Scientist: How does a small protein grip an exposed strand edge, where backbone groups need hydrogen-bond partners and nonpolar side chains lie among polar, charged loops? That is the problem on this IclR-type helix-turn-helix domain-containing protein from Paracoccaceae.

The target sequence is: MTLRRRPSYPAPKRSAGVDRTLLKGLDVFERVIAADGPVQIADLVRETGLPKSNIHRTLSTLVAAGYVLHDPVERRYSASLKVALLGQRVTTRTRYREALLPHLEDLARRTEETASFALPSGAGIVIIANALPPRSLAAILPDSQTFAPEDTAFGLALDPGAPRDPAHGAYGLITDHPQRHTFEIALPLSPDANPALGAIGLVGPASRYGDERLPPLLGALAGLRAGAFAGNNPSLGSPEHAA

The starting binder, of 75 residues, is: GPKATVTPSPDGDIVTVRVRNAKGKRLTLDLNMRDATDKIAPAELRVDGEPFMDAIVDLDKLETLAEKIVAAVAR

Co-folded model of the target and the binder:
Amino acid sequence: MTLRRRPSYPAPKRSAGVDRTLLKGLDVFERVIAADGPVQIADLVRETGLPKSNIHRTLSTLVAAGYVLHDPVERRYSASLKVALLGQRVTTRTRYREALLPHLEDLARRTEETASFALPSGAGIVIIANALPPRSLAAILPDSQTFAPEDTAFGLALDPGAPRDPAHGAYGLITDHPQRHTFEIALPLSPDANPALGAIGLVGPASRYGDERLPPLLGALAGLRAGAFAGNNPSLGSPEHAA
Amino acid sequence: GPKATVTPSPDGDIVTVRVRNAKGKRLTLDLNMRDATDKIAPAELRVDGEPFMDAIVDLDKLETLAEKIVAAVAR
């Protein structure tokens, strides 16, 4: 695999490594996807204001990559089914959320701590679901924030250098967060620690953490992971190698 | 159990629960009633005025809330 980067011309200095040609190409691509049917280059010129030659080059590239189909008789372009297949891979995370929520609720009830599911988002971690324990006061990581990966047990669990438990594999641990005052314990959702599938974990006040709690809580998280991937939820993929 | 005082804001949007722990620290929990449902309220716990922990309060279990506030800060 070779990544090729064309120099920007005539830009005297690059801003944050952003490729403006790619951004324009993505704008064109998204408009082809959003259209109610096949489009002509003229439609895209009107919508984007980009030169016809730039749009033609972009479309030719997208056709060569298999993302756009070209009808040479009608001289129209439309999105390929490849786009839908990539979308299905992305929406697998949403299906994981819906499938996980009953298991997270059971885990929160049994451990009396908040049970959470998190996904990578850009360079960070976002909480997708929080299941609350049967307590009057439940610690949480708010779902309104993006956290740095090193700043949560969820991100720590997904790091390639994460510590490994002999029975359950990679995990993340925060015993007392310096600003949130939470303890956090997390496992990758995928047994192979594929970070794209995110992490499940437990969150509570640091005052309730003791090292004696780590093995049983890791066991409870691992049990959730195994149960969520069992035959009752075949859409989550293959958890077999985590056991 | 620990004694708590409860003070609604004038518009009722915030309810503040105040407790002192055994170390004399002032524990305040601000419940955001504007964003509450009939079952839960988002809340922010502060210790001596400083942010401490984000939380959710179960509105059906308020009788143990003061105890849980104190327990959350026990370290």
């Amino acid at each position: 695999m070779t990544l090729r980067r064309r120099p920007s011309y005539p830009a005297p200095k690059r801003s944050a490594g952003v490729d403006r040609t790619l951004l324009k190409g993505l704008d064109v691509f998204e408009r082809v996807i959003a259209a109610d049917g096949p489009v002509q280059i003229a439609d895209l010129v009107r919508e984007t204001g980009l030169p016809k030659s730039n749009i033609h080059r972009t479309l030719s590239t997208l056709v060569a990559a298999g993302y756009v189909l070209h009808d040479p008789v009608e001289r129209r372009y439309s999105a390929s089914l490849k786009v839908a297949l990539l979308g299905q891979r992305v929406t697998t995370r949403t299906r994981y959320r819906e499938a996980l929520l009953p298991h997270l609720e059971d885990l929160a009830r049994r451990t009396e701590e908040t049970a959470s599911f998190a996904l990578p988002s850009g360079a960070g971690i976002v909480i997708i679901a929080n299941a609350l324990p049967p307590r009057s006061l439940a610690a949480i990581l708010p779902d309104s924030q993006t956290f740095a990966p090193e700043d949560t047990a969820f991100g720590l669990a997904l790091d390639p250098g994460a510590p490994r438990d002999p029975a359950h594999g990679a995990y993340g641990l925060i015993t007392d967060h310096p600003q949130r005052h939470t303890f956090e314990i997390a496992l990758p959702l995928s047994p192979d620690a594929n970070p794209a599938l995110g992490a499940i974990g437990l969150v509570g006040p640091a005052s309730r953490y003791g090292d004696e709690r780590l093995p049983p809580l890791l066991g409870a998280l691992a049990g959730l992971r195994a149960g969520a991937f069992a035959g009752n939820n075949p859409s989550l993929g293959s958890p077999e190698h985590a056991a | 159990g620990p004694k708590a005082t409860v003070t609604p804001s004038p518009d009722g949007d915030i309810v503040t629960v105040r407790v002192r722990n055994a170390k004399g620290k002032r524990l305040t929990l601000d419940l955001n009633m504007r964003d509450a449902t009939d079952k839960i309220a988002p809340a922010e716990l502060r210790v001596d005025g400083e942010p401490f922990m984000d939380a959710i309060v179960d509105l059906d279990k308020l009788e143990t809330l003061a105890e849980k506030i104190v327990a959350a800060v026990a370290r």

Colleague: Every structure and binding outcome here is computed, not measured. The binder's fifth strand pairs with that edge: its Asp54, Ile56 and Asp58 make backbone hydrogen bonds to the target's Ile140, Ala138 and Ser136. The binder's helix lies alongside, reaching from the target's Arg135 to Ser207.

Scientist: With that as the current lead, what should Phe52Lys do to binding?

Colleague: It is predicted to impair it severely. The binder's Phe52, on the pairing strand, rests against the target's His181, and with lysine no reliable complex emerges. A flexible, charged chain is presumably a poor substitute for a flat ring there.

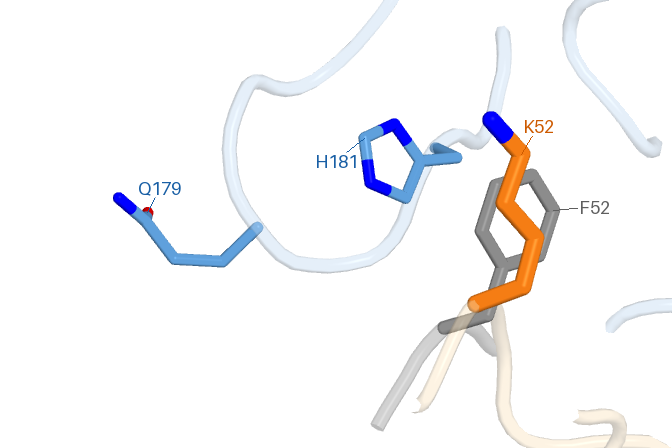
Phe52Lys near the target's Gln179 and His181, with the old side chain gray, the new one orange and target residues blue. Each close-up shows one of several predicted models, with close polar atoms joined by dashes; the text goes by what most predictions agree on, which may be fewer bonds.

Scientist: Does Phe52Tyr affect binding?

Colleague: It doesn't appear to in the prediction, so the lead stands. Tyrosine still meets His181, although the binder's Arg75 stops packing against the target's Ser207. Together with lysine, this suggests that the ring matters and a hydroxyl is tolerated.

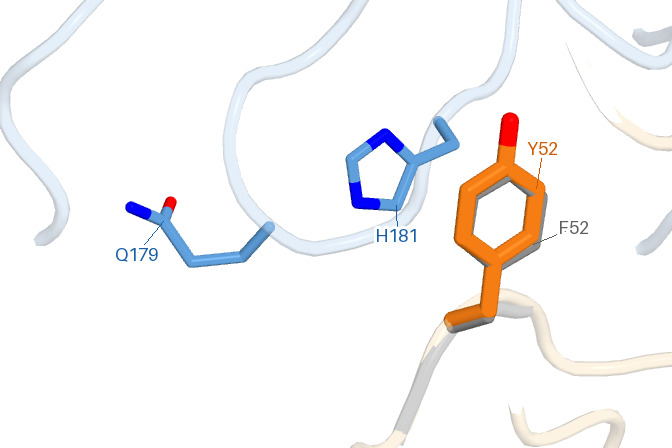
Phe52Tyr beside the target's Gln179 and His181.

Scientist: Could Met53Tyr+Leu65Tyr weaken the interaction?

Colleague: Yes, it is expected to weaken it greatly. The binder's Met53, on the strand, touches the target's Ala139 and Pro205, while its helical Leu65 covers Ser136 and Leu137. The variant finds no convincing placement. Two rigid rings may crowd these spots, but either mutation could be responsible.

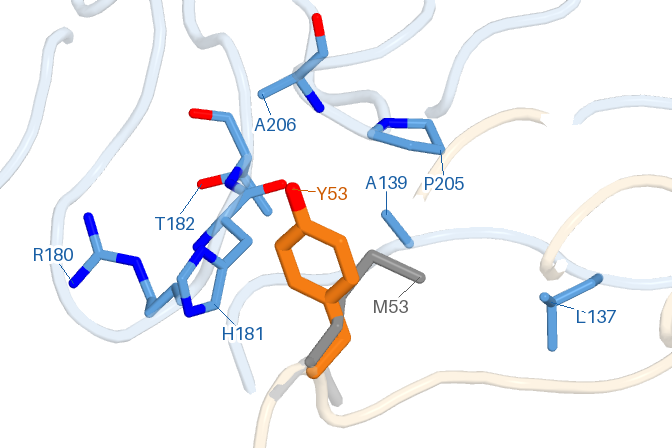
Met53Tyr laid onto the earlier design's pose, near the target's Ala139, Thr182 and Pro205.

Scientist: Does Val57Phe+Asp58Asn outperform the current lead?

Colleague: No, it is predicted to fall far short. On the strand, Phe57 packs against the target's Ser136 and Leu137, which valine only grazed, and Asn58 keeps the backbone bond to Ser136. But the binder's Thr64 loses its hydrogen bond to Ser136, and Leu65 loses both its contacts. The ring may push the helix aside, though its effect isn't isolated.

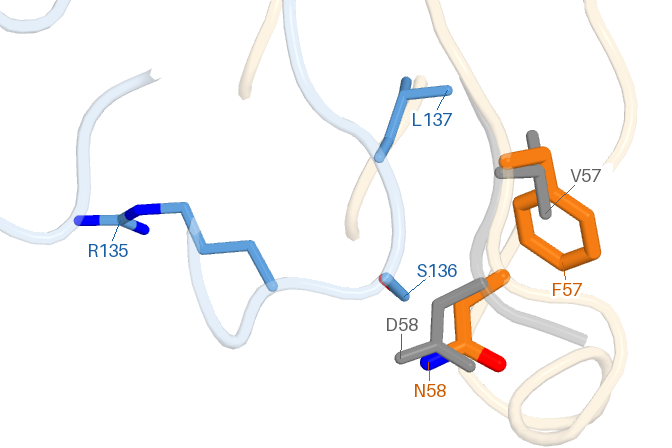
Val57Phe+Asp58Asn beside the target's Arg135, Ser136 and Leu137.

Scientist: What is the expected outcome of Leu29Met+Ala72Phe?

Colleague: Much poorer binding, with no dependable pose. In the lead, Leu29 reaches from the binder's third strand to the target's Leu137. Ala72, late in the helix, sits against the target's Pro205 and bonds to Ser207 through its backbone. That close approach may leave no room for phenylalanine, but the methionine could also contribute.

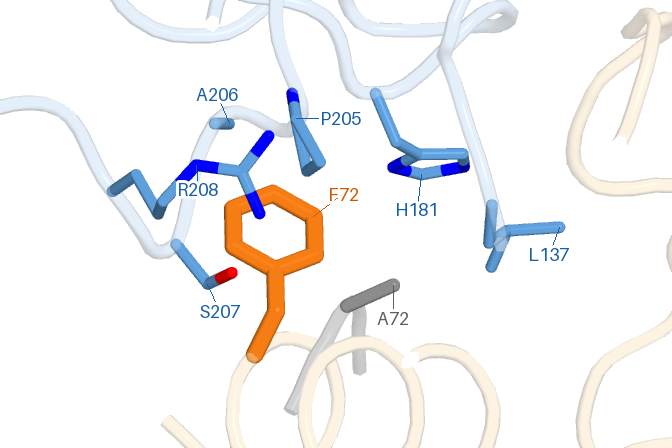
Ala72Phe laid onto the earlier design's pose, near the target's Leu137, Pro205 and Ser207.

Scientist: Does Ile69Phe change how well it binds?

Colleague: It seems to: predicted binding drops sharply. Either side chain at this helix position only brushes the target's Leu137, and the binder's Met53 even gains contact with His181. The contacts don't explain the loss; perhaps the ring disturbs the binder's own packing.

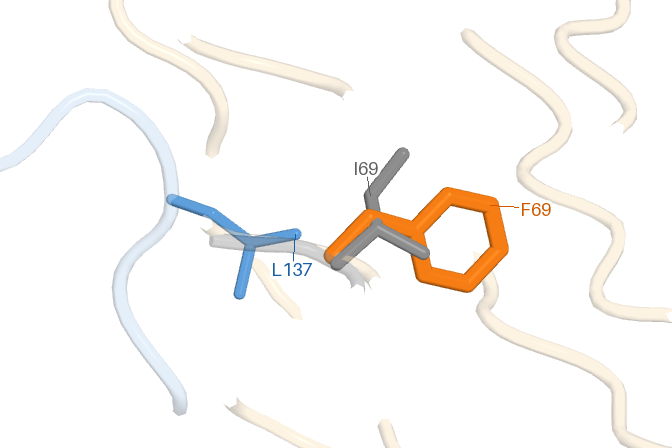
Ile69Phe beside the target's Leu137.

Scientist: Might Pro51His+Lys61Tyr weaken binding?

Colleague: Yes, the modelled interaction is weaker. His51, on the strand, skims the target's His181 as well as the Gln179 that proline skimmed. In the loop before the helix, Tyr61 spreads across the target's Pro134, Arg135 and Ser136, where lysine met only Ser136. The wider contact doesn't account for the decline, and I can't separate the mutations.

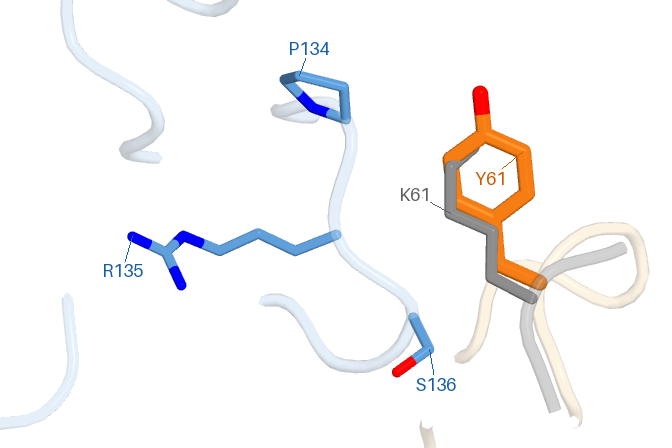
Lys61Tyr beside the target's Pro134, Arg135 and Ser136.

Scientist: Is it fair to say Leu65Phe+Ala74Val beats the current lead?

Colleague: No, it is computed to do far worse. Phe65 gives up leucine's hold on the target's Ser136 and Leu137, and Val74, near the binder's end, loses alanine's faint touch on Ser207. The hydrogen bonds from the binder's Thr64 to Ser136 and Ala71 to Ser207 also go. The helix seems to loosen at both ends, through either mutation or both.

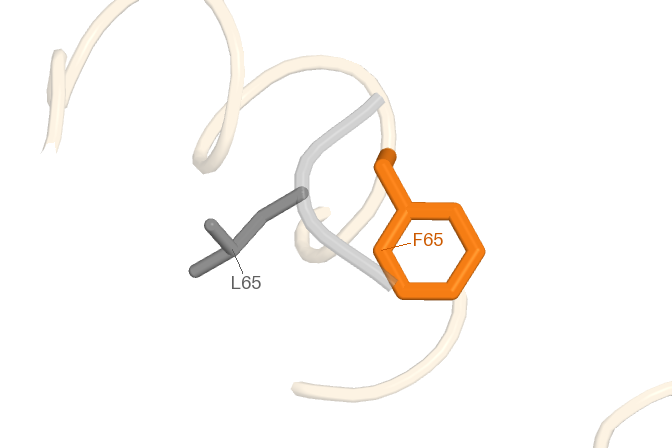
Leu65Phe, with the old binder laid onto the new pose and no target residue close enough to draw.

Scientist: How should Ile56His compare?

Colleague: Predicted binding is greatly impaired, and no trustworthy pose remains. The binder's Ile56 lies mid-strand, bonded to the target's Ala138 and packed against Leu132 and Ile140. Polar histidine probably suits those greasy neighbours badly.

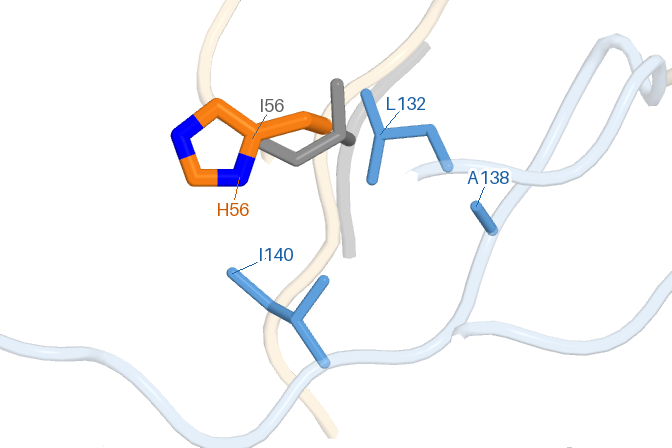
Ile56His laid onto the earlier design's pose, among the target's Leu132, Ala138 and Ile140.

Scientist: Does Ile56Tyr+Ala72Leu make a difference?

Colleague: It seems to: binding weakens in the prediction. Tyr56 preserves isoleucine's contacts, so a ring can fit there. Leu72 keeps alanine's and adds the target's Leu137, but the binder's Leu65 slips off Ser136. The added bulk may shift the helix, though neither mutation can be singled out.

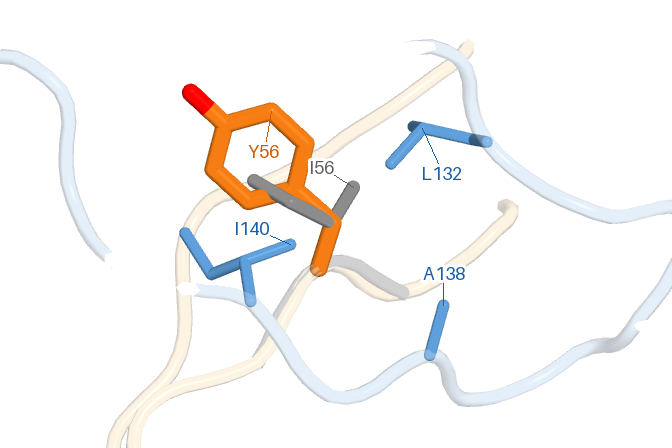
Ile56Tyr among the target's Leu132, Ala138 and Ile140.

Scientist: Could Leu65Arg weaken the interaction?

Colleague: Yes, it is expected to weaken it drastically. Arginine makes no lasting target contact. The binder's Val57 picks up Leu137, but its Thr64 loses the bond to Ser136 and its Ile40 leaves Leu132. This mutation stands alone, and with the tyrosine and phenylalanine variants it suggests that a compact, nonpolar side chain seats the helix here.

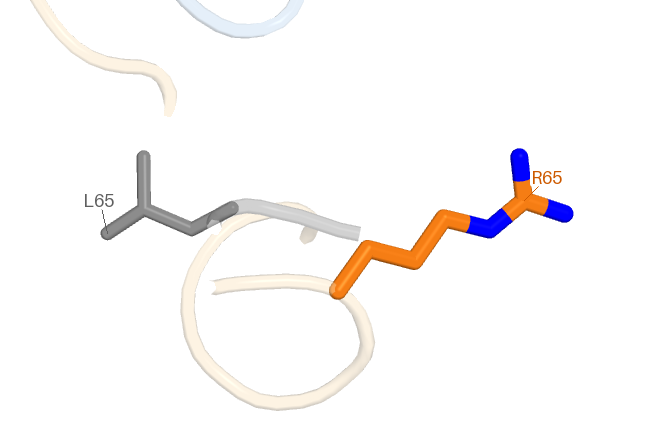
Leu65Arg, with the old binder laid onto the new pose and no target residue near enough to show.

Scientist: Does Pro8Glu+Asp30Asn outperform the current lead?

Colleague: Yes, it is predicted to bind better, and it becomes the current lead, with both mutations carried forward. These positions, on the binder's first and third strands, have no stable target contact before or after, so contacts don't explain the gain. An effect on the binder's own sheet is possible, but I can't credit either mutation alone.

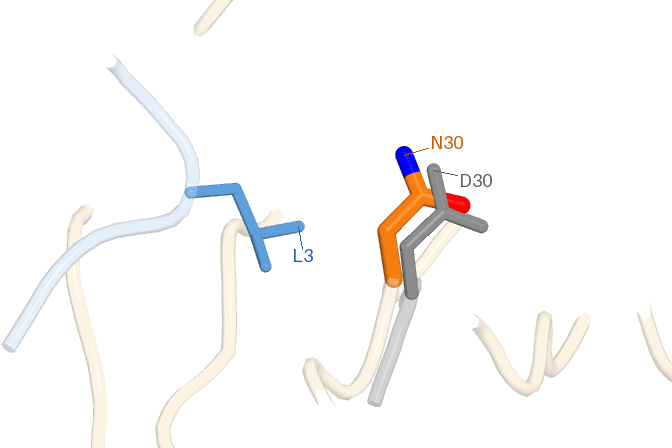
Asp30Asn, with the target's Leu3 also drawn.

Scientist: What is expected of Glu63Asp against this new lead?

Colleague: Comparable binding, so Glu63 stays. Neither side chain at this helix position engages the target steadily, and shortening it while keeping the charge plausibly changes little.

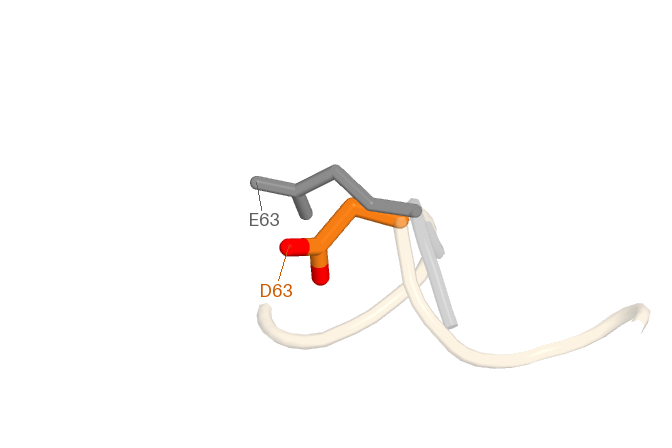
Glu63Asp, with no target residue close enough to draw.

Scientist: Does Met53Trp+Arg75Ile affect binding?

Colleague: It seems to: predicted binding is far weaker, with no credible complex. In the current lead, Met53 nestles against the target's Ala139, Thr182 and Pro205, and the terminal Arg75 hydrogen-bonds to the backbone of the target's Ala206 and Tyr209. Tryptophan may be too large, and isoleucine's side chain cannot make such bonds. Either could matter.

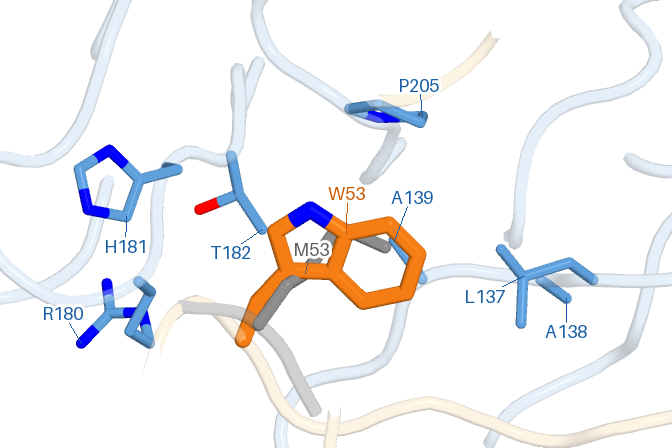
Met53Trp laid onto the earlier design's pose, near the target's Ala139, Thr182 and Pro205.

Scientist: Could Lys61Gly weaken it?

Colleague: Yes, the prediction is weaker. Glycine hardly reaches the target's Ser136, which lysine packed against. The binder's Leu65 also loses Ser136, although its Lys68 gains Leu137. Removing the side chain may cost packing and loosen the loop leading into the helix.

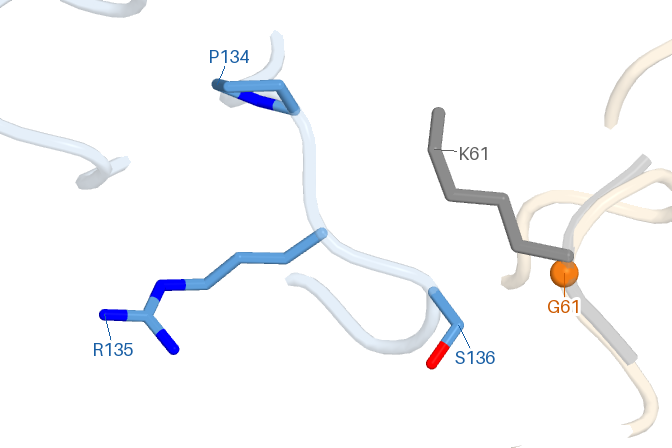
Lys61Gly beside the target's Pro134, Arg135 and Ser136.

Scientist: Is it fair to say Lys68Glu outperforms the current lead?

Colleague: Yes, it is predicted to bind better, and it is carried forward. Lys68, on the binder's helix, held a positive charge near the target's Arg135. Glutamate instead forms salt bridges with the target's Arg135 and Arg208, and packs against Arg135 and Leu137. The binder's Lys61 also gains Pro134 and Arg135, and Thr64 adds a backbone hydrogen bond to Ser136. Turning repulsion into attraction probably settles the helix against the target.

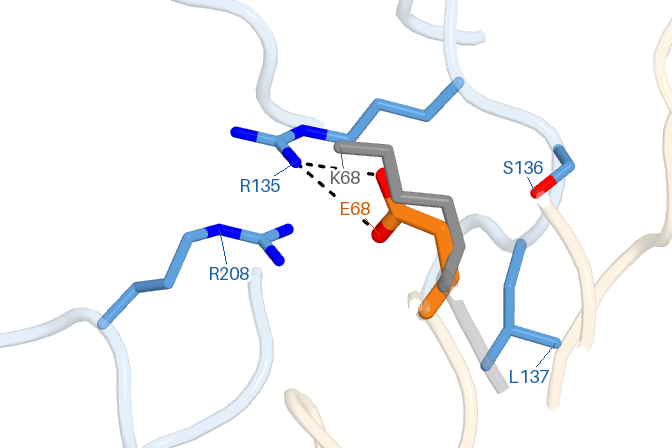
Lys68Glu among the target's Arg135, Ser136, Leu137 and Arg208.

Scientist: Which design comes out best overall?

Colleague: The one carrying Pro8Glu+Asp30Asn+Lys68Glu. It is predicted to bind far better than the start, and its interface is modelled with confidence.

Its sequence is: GPKATVTESPDGDIVTVRVRNAKGKRLTLNLNMRDATDKIAPAELRVDGEPFMDAIVDLDKLETLAEEIVAAVAR

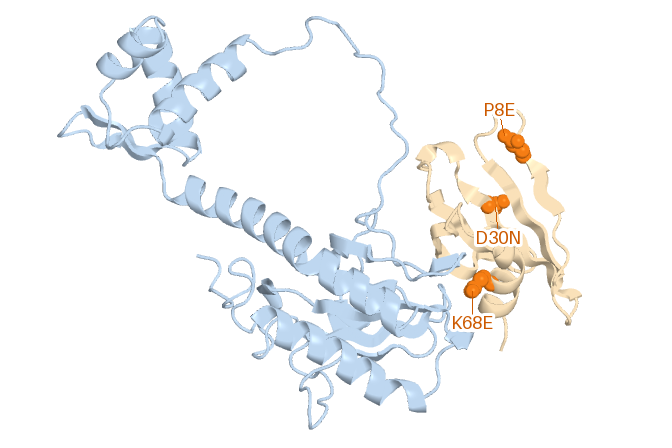
The whole final complex, with the target pale blue, the binder pale orange and side chains that differ from the start as orange spheres.

Scientist: So what does this target want from a binder?

Colleague: The predictions favor a strand paired with the target's edge through binder positions 54, 56 and 58. Along it, they favor an aromatic ring at 52 for His181, methionine at 53 for Ala139, Thr182 and Pro205, and nonpolar isoleucine at 56 for Leu132 and Ile140.

Around the helix, they favor keeping Lys61 and Thr64 by the target's Ser136, Leu65 on Leu137, and Ala71 and Ala72 bonded to Ser207. Position 68 does better with a negative charge, between the target's Arg135 and Arg208. Glu8 and Asn30 help as a pair, for unclear reasons.

They argue against lysine at 52, histidine at 56, glycine at 61, arginine at 65 and phenylalanine at 69. Larger side chains at 53, 57, 65 and 72 also look risky, though that evidence comes mostly from paired mutations. Extra contact is no guarantee of stronger predicted binding, particularly when the helix loses its own hold on the target.